# Recognition of a bacterial DUF559 protein by a nanobody

The target is a bacterial protein containing DUF559, a domain of unknown function. The site considered here spans parts of its helices, strands and connecting loops. The binder is a 124-residue nanobody, numbered sequentially along its chain, with binding loops CDR1, CDR2 and CDR3.

Target sequence: MVGELGFIPEYRFDEKRRWRFDFANPELRIAIEIEGGVWTHGRHTRAIGYRNDIEKYNSATIAGWRVLRFLPEELSTTRPLMMINQLIQQL

Starting nanobody: QVQLVESGGGLVQAGGSLRLSCAASGRTISRYLVGWFRQAPGKEREFVAAISASGGRTYYADSVKGRFTISRDNAKNTVYLQMNSLKPEDTAVYYCAALDISSRSRTAELILYWGQGTQVTVSS

Co-folded model of the target and the binder:
Amino acid sequence: MVGELGFIPEYRFDEKRRWRFDFANPELRIAIEIEGGVWTHGRHTRAIGYRNDIEKYNSATIAGWRVLRFLPEELSTTRPLMMINQLIQQL
Amino acid sequence: QVQLVESGGGLVQAGGSLRLSCAASGRTISRYLVGWFRQAPGKEREFVAAISASGGRTYYADSVKGRFTISRDNAKNTVYLQMNSLKPEDTAVYYCAALDISSRSRTAELILYWGQGTQVTVSS
Repeated sequence: MVGELGFIPEYRFDEKRRWRFDFANPELRIAIEIEGGVWTHGRHTRAIGYRNDIEKYNSATIAGWRVLRFLPEELSTTRPLMMINQLIQQL
Repeated sequence: QVQLVESGGGLVQAGGSLRLSCAASGRTISRYLVGWFRQAPGKEREFVAAISASGGRTYYADSVKGRFTISRDNAKNTVYLQMNSLKPEDTAVYYCAALDISSRSRTAELILYWGQGTQVTVSS
């Protein structure tokens, strides 16, 4: 696996819509998203933004992406690593 | 790998403001999602805010929404936390962390690079 990077930050998976994942392994089609919608929407949430998020994740699913979502506070725990590796092992 | 140093902490009256800096060396900060965490005496370390590598996405704990703003200046290799309307409950040691996710031979590694922390004390 020399020279192959695993997860790429800020990976753009749709050039036309400019959608990005926080991290993605495009070879495995695994994406990691830090879930900000529930409590980072303290700023004004617009219906267009919400609809764009739905379309983004549906498009990712249709394109064969496996997306894991984590809360930011989970990033300092062992849970995200455990779940990412569990998903990788199923491939 | 990347080394992180926090600065900008200090003593401030309730209602005041402080700006924390997280300066990176060894590696450019531009590759990392960067977060701020805090730990008050006798409590668990808790999430405060995070910013994506590009700066296009930000995340905030409910307790700081509307008062704190995270930003990055990749040219200065630095991430900032602007803290406004400070409350005594915000008193803590603040840590920045850079998140790296990699994989080798079908095994992921999630690595957090932590700074040493900066004390913020908010008096009533």

Nothing here is measured in a laboratory: every structure and every effect on binding is computed. Each design changes the incumbent, the best nanobody so far, and its changes carry forward only if it displaces that incumbent. The starting nanobody has no reliably modelled position on the target.

## 1. Thr58Gln and Ala108Ser

Binder Thr58 (CDR2) and Ala108 (CDR3) have no assignable contacts. Consider Thr58Gln with Ala108Ser, which is predicted to worsen binding. The design also lacks a dependable pose, so contacts cannot explain the decline.

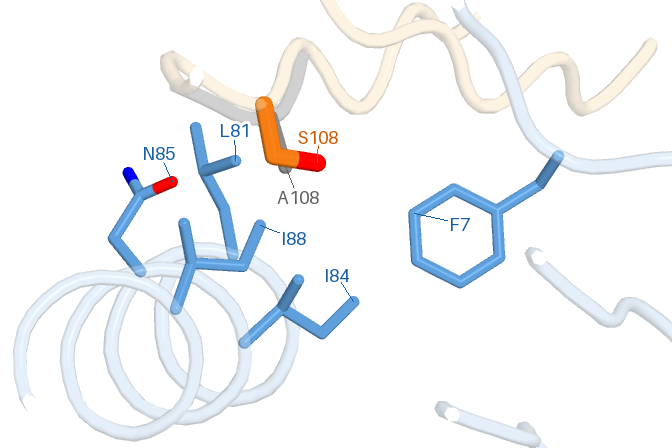
Ala108Ser near target Leu81, Ile84 and Asn85, with the old side chain gray, the new one orange and target residues blue. These views use one predicted model apiece and draw its polar contacts as dashes; a bond that most other predictions lack is treated as absent in the text.

## 2. Ser52Phe and Leu112Ile

Neither binder Ser52 (CDR2) nor Leu112 (CDR3) has a known partner. The Ser52Phe, Leu112Ile variant shows poorer predicted binding. The added ring and shifted branch leave the placement uncertain and the cause unknown.

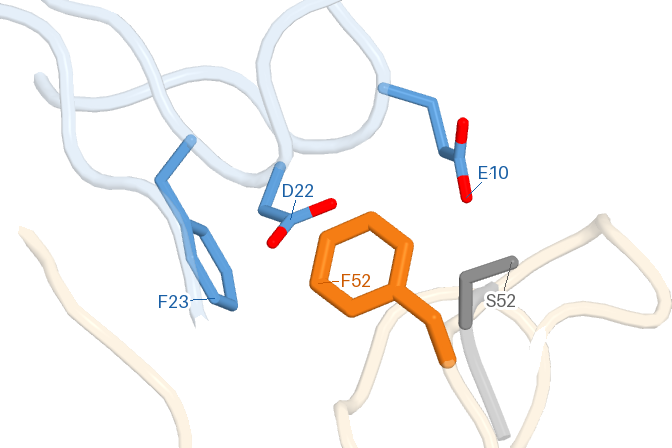
Ser52Phe near target Glu10, Asp22 and Phe23.

## 3. Ser52Gly and Thr107Leu

Binder Ser52 and Thr107 (CDR3), both without established contacts, lose their hydroxyls. Carrying Ser52Gly and Thr107Leu, the binder forms a predicted interaction that roughly matches the incumbent's. No clear pose emerges, and the incumbent stays.

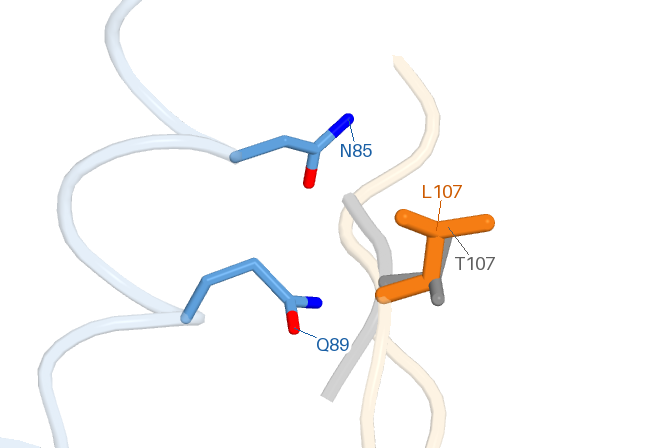
Thr107Leu near target Asn85 and Gln89.

## 4. Arg57Tyr and Glu109Leu

Binder Arg57 (CDR2) and Glu109 (CDR3) are charged residues with undetermined partners. Benchmarked against the incumbent, the Arg57Tyr, Glu109Leu variant ranks lower for predicted binding. Its docking is too uncertain to suggest why.

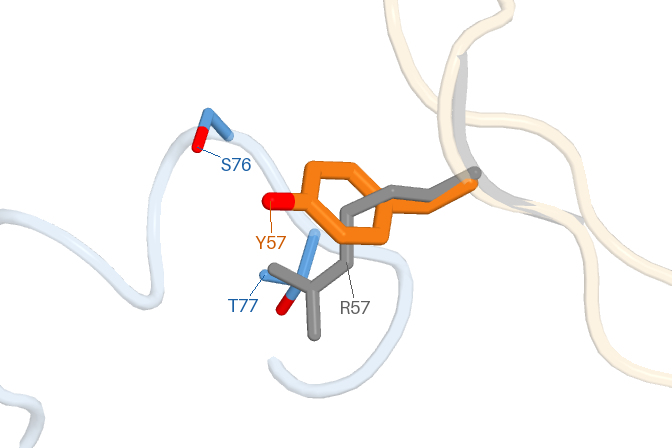
Arg57Tyr near target Ser76 and Thr77, with the old binder laid onto the new pose.

## 5. Arg57Gly and Ile101Leu

Like Arg57, binder Ile101 (CDR3) has no defined contacts. Introduce Arg57Gly and Ile101Leu, and the result is a decline in predicted binding. Again there is no trustworthy interface to interpret.

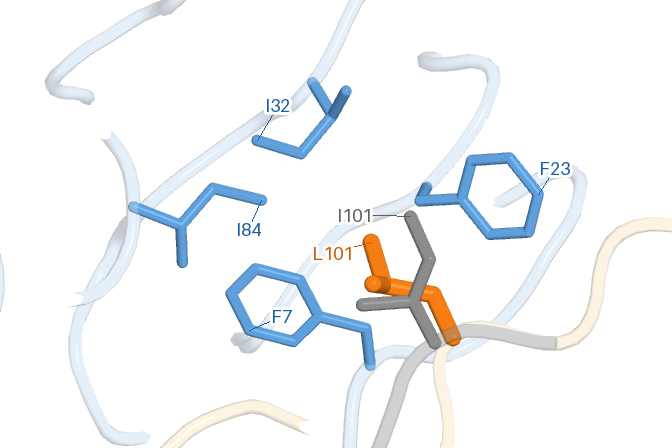
Ile101Leu near target Phe7, Phe23, Ile32 and Ile84.

## 6. Leu33Tyr and Arg57His

Binder Leu33 (CDR1) and Arg57, neither with an identified partner, both acquire rings. Relative to the incumbent, Leu33Tyr with Arg57His makes the predicted interaction weaker. The pose remains unresolved, as does the reason.

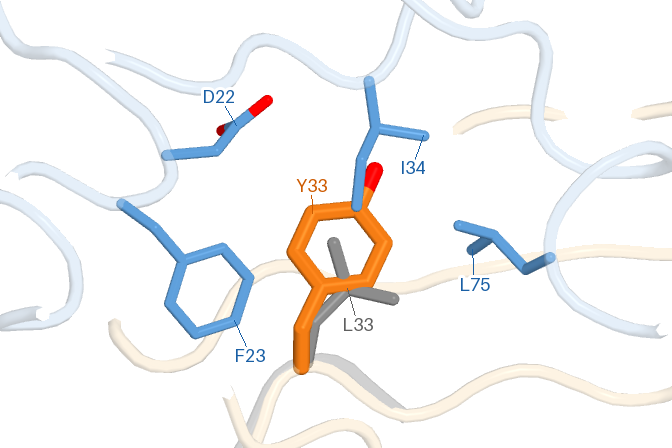
Leu33Tyr near target Asp22, Phe23, Ile34 and Leu75.

## 7. Gly56Ser and Leu110Trp

Binder Gly56 (CDR2) and Leu110 (CDR3) have no assignable contacts. Consider Gly56Ser with Leu110Trp, which is predicted to improve binding greatly. This design becomes the incumbent.

A well-defined pose appears. Binder Trp110 lies against target Ile32, Leu75, Pro80, Leu81 and Ile84 and hydrogen-bonds to the Leu75 backbone. Binder Ser56 rests on target Trp39 and makes a main-chain hydrogen bond with Thr40. Tryptophan plausibly suits its patch by combining a broad nonpolar face with a hydrogen-bond donor, while serine may steady CDR2. The gain belongs to the pair.

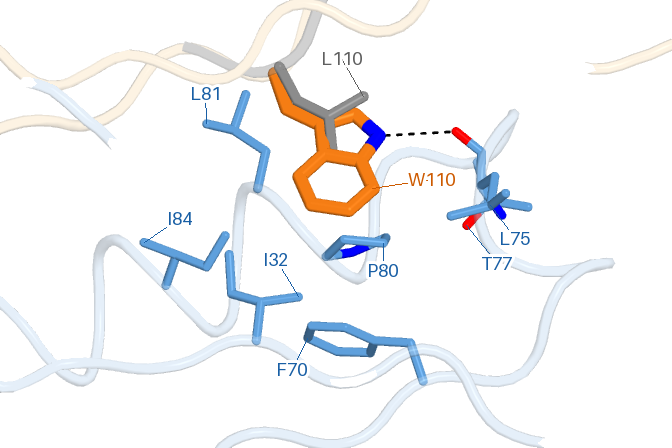
Leu110Trp with target Ile32, Leu75, Pro80, Leu81 and Ile84.

## 8. Tyr59Phe and Ser103Tyr

Binder Tyr59 (CDR2) hydrogen-bonds to target Asp22 and covers Ile34 through Gly37 and Pro72. Binder Ser103 (CDR3) touches target Phe7 and hydrogen-bonds to Asn25. The Tyr59Phe, Ser103Tyr variant shows better predicted binding and becomes the incumbent.

Phe59 keeps the packing without the hydrogen bond, and Tyr103 trades the serine's contacts for target Leu28 and Ile88. Binder Ile101 gains a main-chain hydrogen bond with target Phe7, and binder Arg57 is no longer close to the like charge of target Lys56. These gains may outweigh the lost polar contacts, though neither change is tested alone.

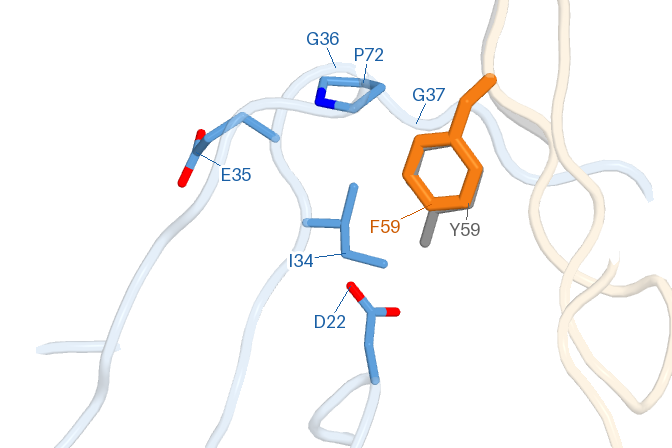
Tyr59Phe with target Asp22, Ile34 through Gly37, and Pro72.

## 9. Ala53Arg and Ile101Tyr

The backbone of binder Ala53 (CDR2) hydrogen-bonds to target Glu10. Binder Ile101 sits against target Phe7, Phe23 and Ile32 and bonds to the Phe7 main chain. Carrying Ala53Arg and Ile101Tyr, the binder forms a predicted interaction far weaker than the incumbent's. The defined pose disappears, possibly because one or both larger side chains cannot be accommodated.

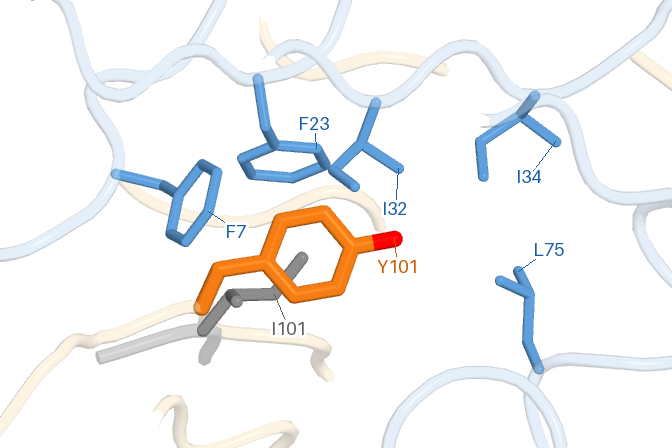
Ile101Tyr near target Phe7, Phe23 and Ile32.

## 10. Phe59Tyr and Trp110Leu

Binder Phe59 covers target Ile34 through Gly37 and Pro72, while Trp110 occupies the nonpolar patch around Leu75. Benchmarked against the incumbent, the Phe59Tyr, Trp110Leu variant ranks far lower for predicted binding.

Tyr59 regains target Asp22, but Leu110 reaches only Leu81, and binder Ala108 leaves target Ile84. New contacts, including a salt bridge from binder Arg57 to target Glu33, do not compensate. Since design 7 fares well with Tyr59, losing the tryptophan is the likelier cause.

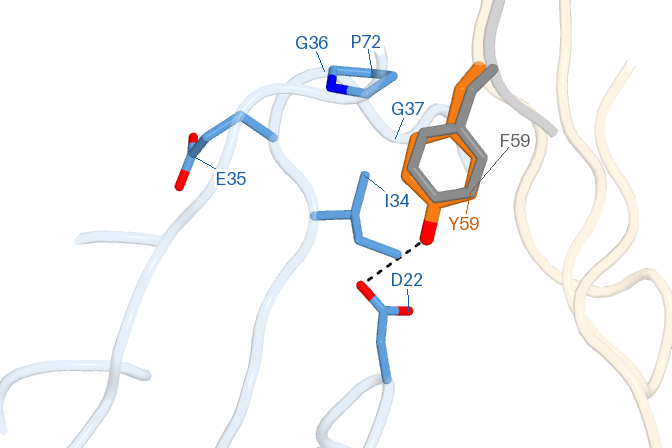
Phe59Tyr with target Asp22, Ile34 through Gly37, and Pro72.

## 11. Ser56Gly and Trp110Leu

Binder Ser56 touches target Trp39 and hydrogen-bonds to Glu10 and Thr40; binder Trp110 spans the patch around target Leu75. Introduce Ser56Gly and Trp110Leu, and the result is a steep decline in predicted binding.

Gly56 holds no lasting contact, and Leu110 meets only target Pro80 and Leu81. Binder Ser54, Gly55 and Arg57 also lose contacts with target Glu10, Thr40 and Trp39, respectively. This suggests that serine helps organize CDR2, although the missing tryptophan could account for much of the decline.

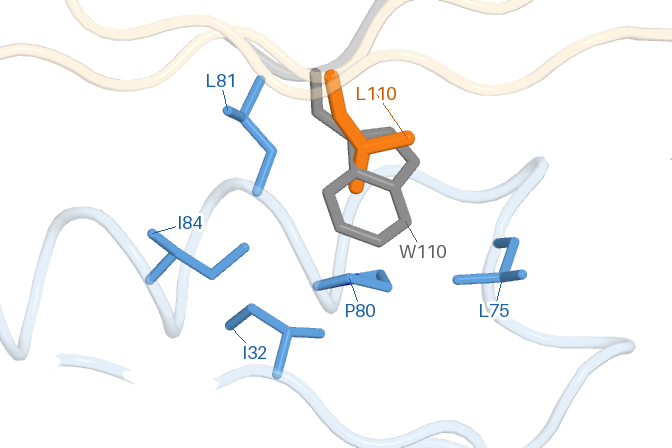
Trp110Leu with target Ile32, Leu75, Pro80, Leu81 and Ile84.

## 12. Arg57Phe and Ala108Thr

Binder Arg57 forms a salt bridge with target Asp22, hydrogen-bonds to the Ile34 backbone and lies against Trp39. Binder Ala108 touches target Ile84, and its backbone bonds to Asn85. Relative to the incumbent, Arg57Phe with Ala108Thr makes the predicted interaction weaker.

Phe57 retains only Trp39. Thr108 adds target Leu81 but drops the Asn85 bond, and binder Ile101 loses its main-chain bond to target Phe7. Nonpolar contact apparently cannot replace these polar links.

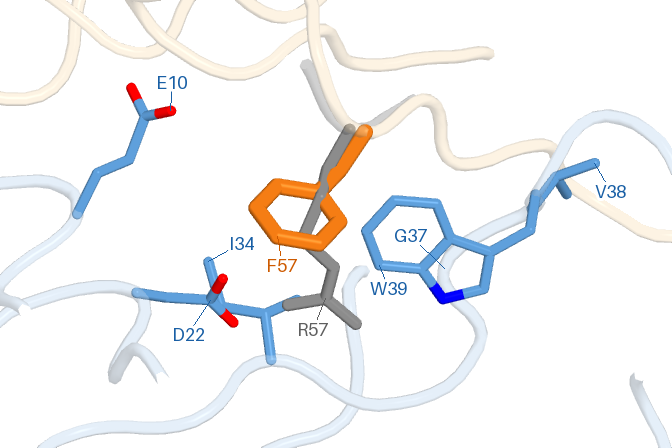
Arg57Phe near target Asp22, Ile34 and Trp39.

## 13. Gly55Lys and Arg57Tyr

The backbone of binder Gly55 (CDR2) hydrogen-bonds to target Thr40, and binder Arg57 engages target Asp22, Ile34 and Trp39. Consider Gly55Lys with Arg57Tyr, which is predicted to worsen binding markedly.

The pose shifts. Lys55 finds no stable partner, Tyr57 only grazes target Asp22 and Lys56, and binder Ser54 and Ser56 lose contacts. The loop may need glycine's conformational freedom, arginine's salt bridge, or both.

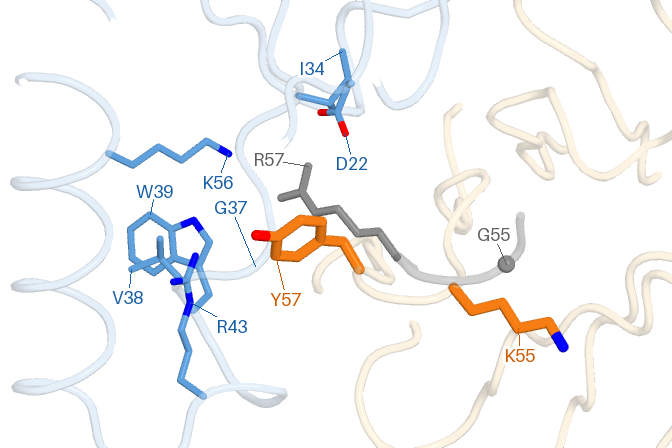
Arg57Tyr and Gly55Lys near target Asp22, Trp39 and Lys56.

## 14. Arg57Tyr and Ala108Gly

Binder Arg57 pairs with target Asp22, while binder Ala108 contacts target Ile84 and Asn85. The Arg57Tyr, Ala108Gly variant shows much poorer predicted binding. No dependable pose survives. Removing both a charge and a packing methyl group may loosen CDR2 and CDR3 together.

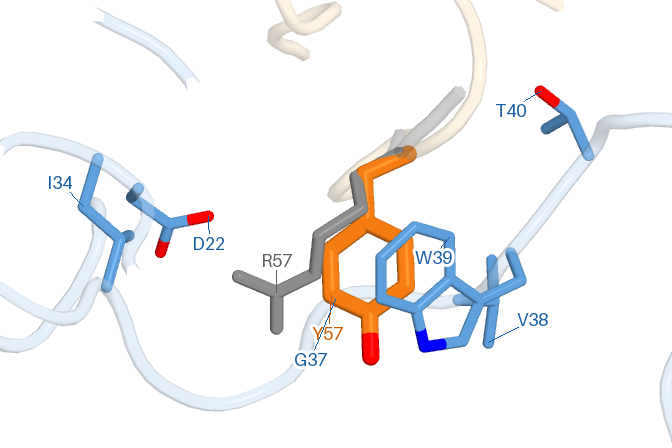
Arg57Tyr near target Asp22, Ile34 and Trp39, with the variant laid onto the earlier design's pose.

## 15. Ser52Arg and Leu112Ile

Binder Ser52 hydrogen-bonds to target Glu10, and binder Leu112 rests on target Ser76. Carrying Ser52Arg and Leu112Ile, the binder forms a predicted interaction much weaker than the incumbent's. Its placement becomes uncertain. Arginine may be too bulky despite the nearby acid, but Leu112Ile, also present in design 2, could be responsible.

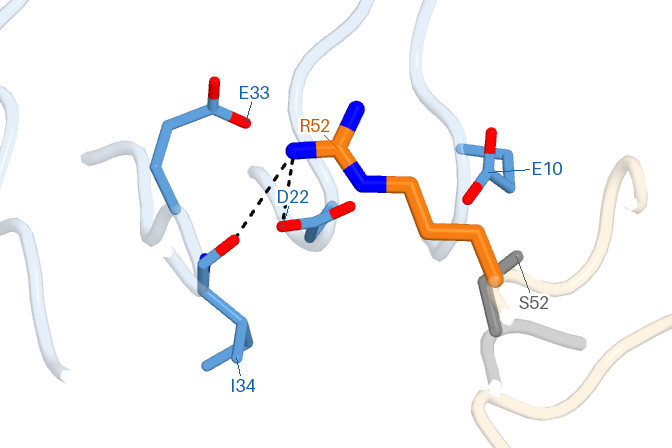
Ser52Arg near target Glu10, Asp22 and Glu33.

## 16. Ile101Lys and Leu112Val

Binder Ile101 nestles among target Phe7, Phe23 and Ile32, and binder Leu112 touches target Ser76. Benchmarked against the incumbent, the Ile101Lys, Leu112Val variant ranks far lower for predicted binding. The model no longer settles on a pose. A charge among nonpolar residues is probably costly, and the shorter valine may contribute.

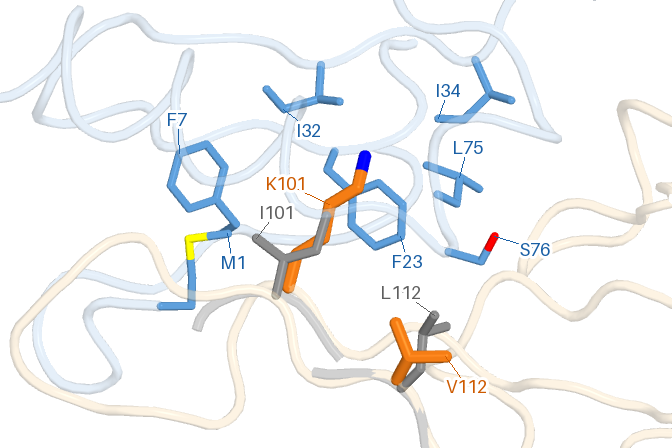
Ile101Lys and Leu112Val near target Phe7, Phe23, Ile32 and Ser76.

## 17. Leu33Asp and Arg57Lys

Binder Leu33 lies against target Phe23, and binder Arg57 links target Asp22, Ile34 and Trp39. Introduce Leu33Asp and Arg57Lys, and the result is a large drop in predicted binding. No reliable interface remains. Aspartate is likely a poor partner for a phenyl ring, and lysine keeps arginine's charge without its flat hydrogen-bonding group. Their effects cannot be separated.

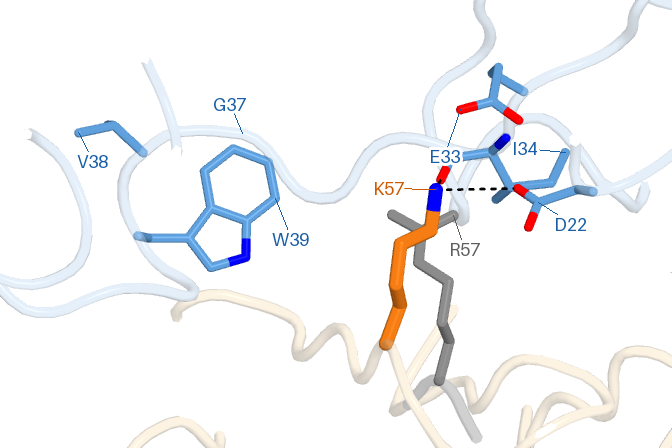
Arg57Lys near target Asp22, Ile34 and Trp39.

## 18. Leu99Gln and Leu112Ser

Binder Leu99 (CDR3) contacts target Phe23, and binder Leu112 contacts target Ser76. Relative to the incumbent, Leu99Gln with Leu112Ser makes the predicted interaction far weaker.

Gln99 merely brushes target Phe23 and Leu75, Ser112 scarcely reaches Leu75, and binder Trp110 loses its hydrogen bond to that residue's backbone. The leucines probably supply packing that also helps seat the tryptophan.

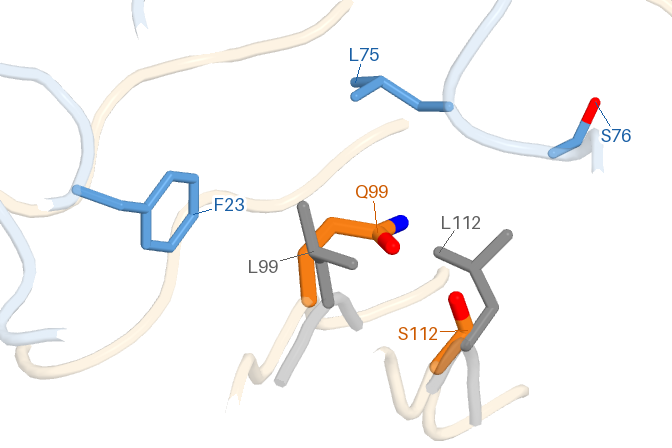
Leu99Gln and Leu112Ser near target Phe23, Leu75 and Ser76.

## What the target asks of a binder

Design 8 is the best overall, carrying Gly56Ser, Tyr59Phe, Ser103Tyr and Leu110Trp. It has a confidently modelled interface and far better predicted binding than the start.

Final nanobody: QVQLVESGGGLVQAGGSLRLSCAASGRTISRYLVGWFRQAPGKEREFVAAISASGSRTFYADSVKGRFTISRDNAKNTVYLQMNSLKPEDTAVYYCAALDISYRSRTAEWILYWGQGTQVTVSS

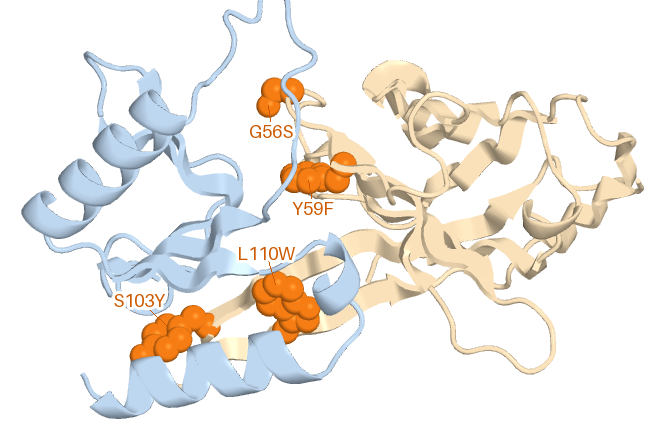
The final complex, with the target pale blue, the binder pale orange and side chains that differ from the start as orange spheres.

In CDR3, the predictions favor tryptophan at 110, covering the target's nonpolar patch and bonding to its Leu75 backbone. They also favor Ile101 and Leu99 against target Phe23, joined by Leu33 from CDR1, with Tyr103 on target Leu28 and Ile88, Ala108 on target Ile84, and Leu112 on target Ser76.

In CDR2, they favor small residues from 52 to 56, including Ser56, where side chains and backbone hydrogen-bond to target Glu10 and Thr40. Arg57 supplies the charge for target Asp22, and an aromatic ring at 59 covers target Ile34 through Gly37 and Pro72.

The predictions argue against shrinking Trp110, replacing Arg57, adding bulk at 52, 53 or 55, and putting polar or charged side chains at 33, 99, 101 or 112. Because every design pairs its changes, these preferences for individual positions remain inferences.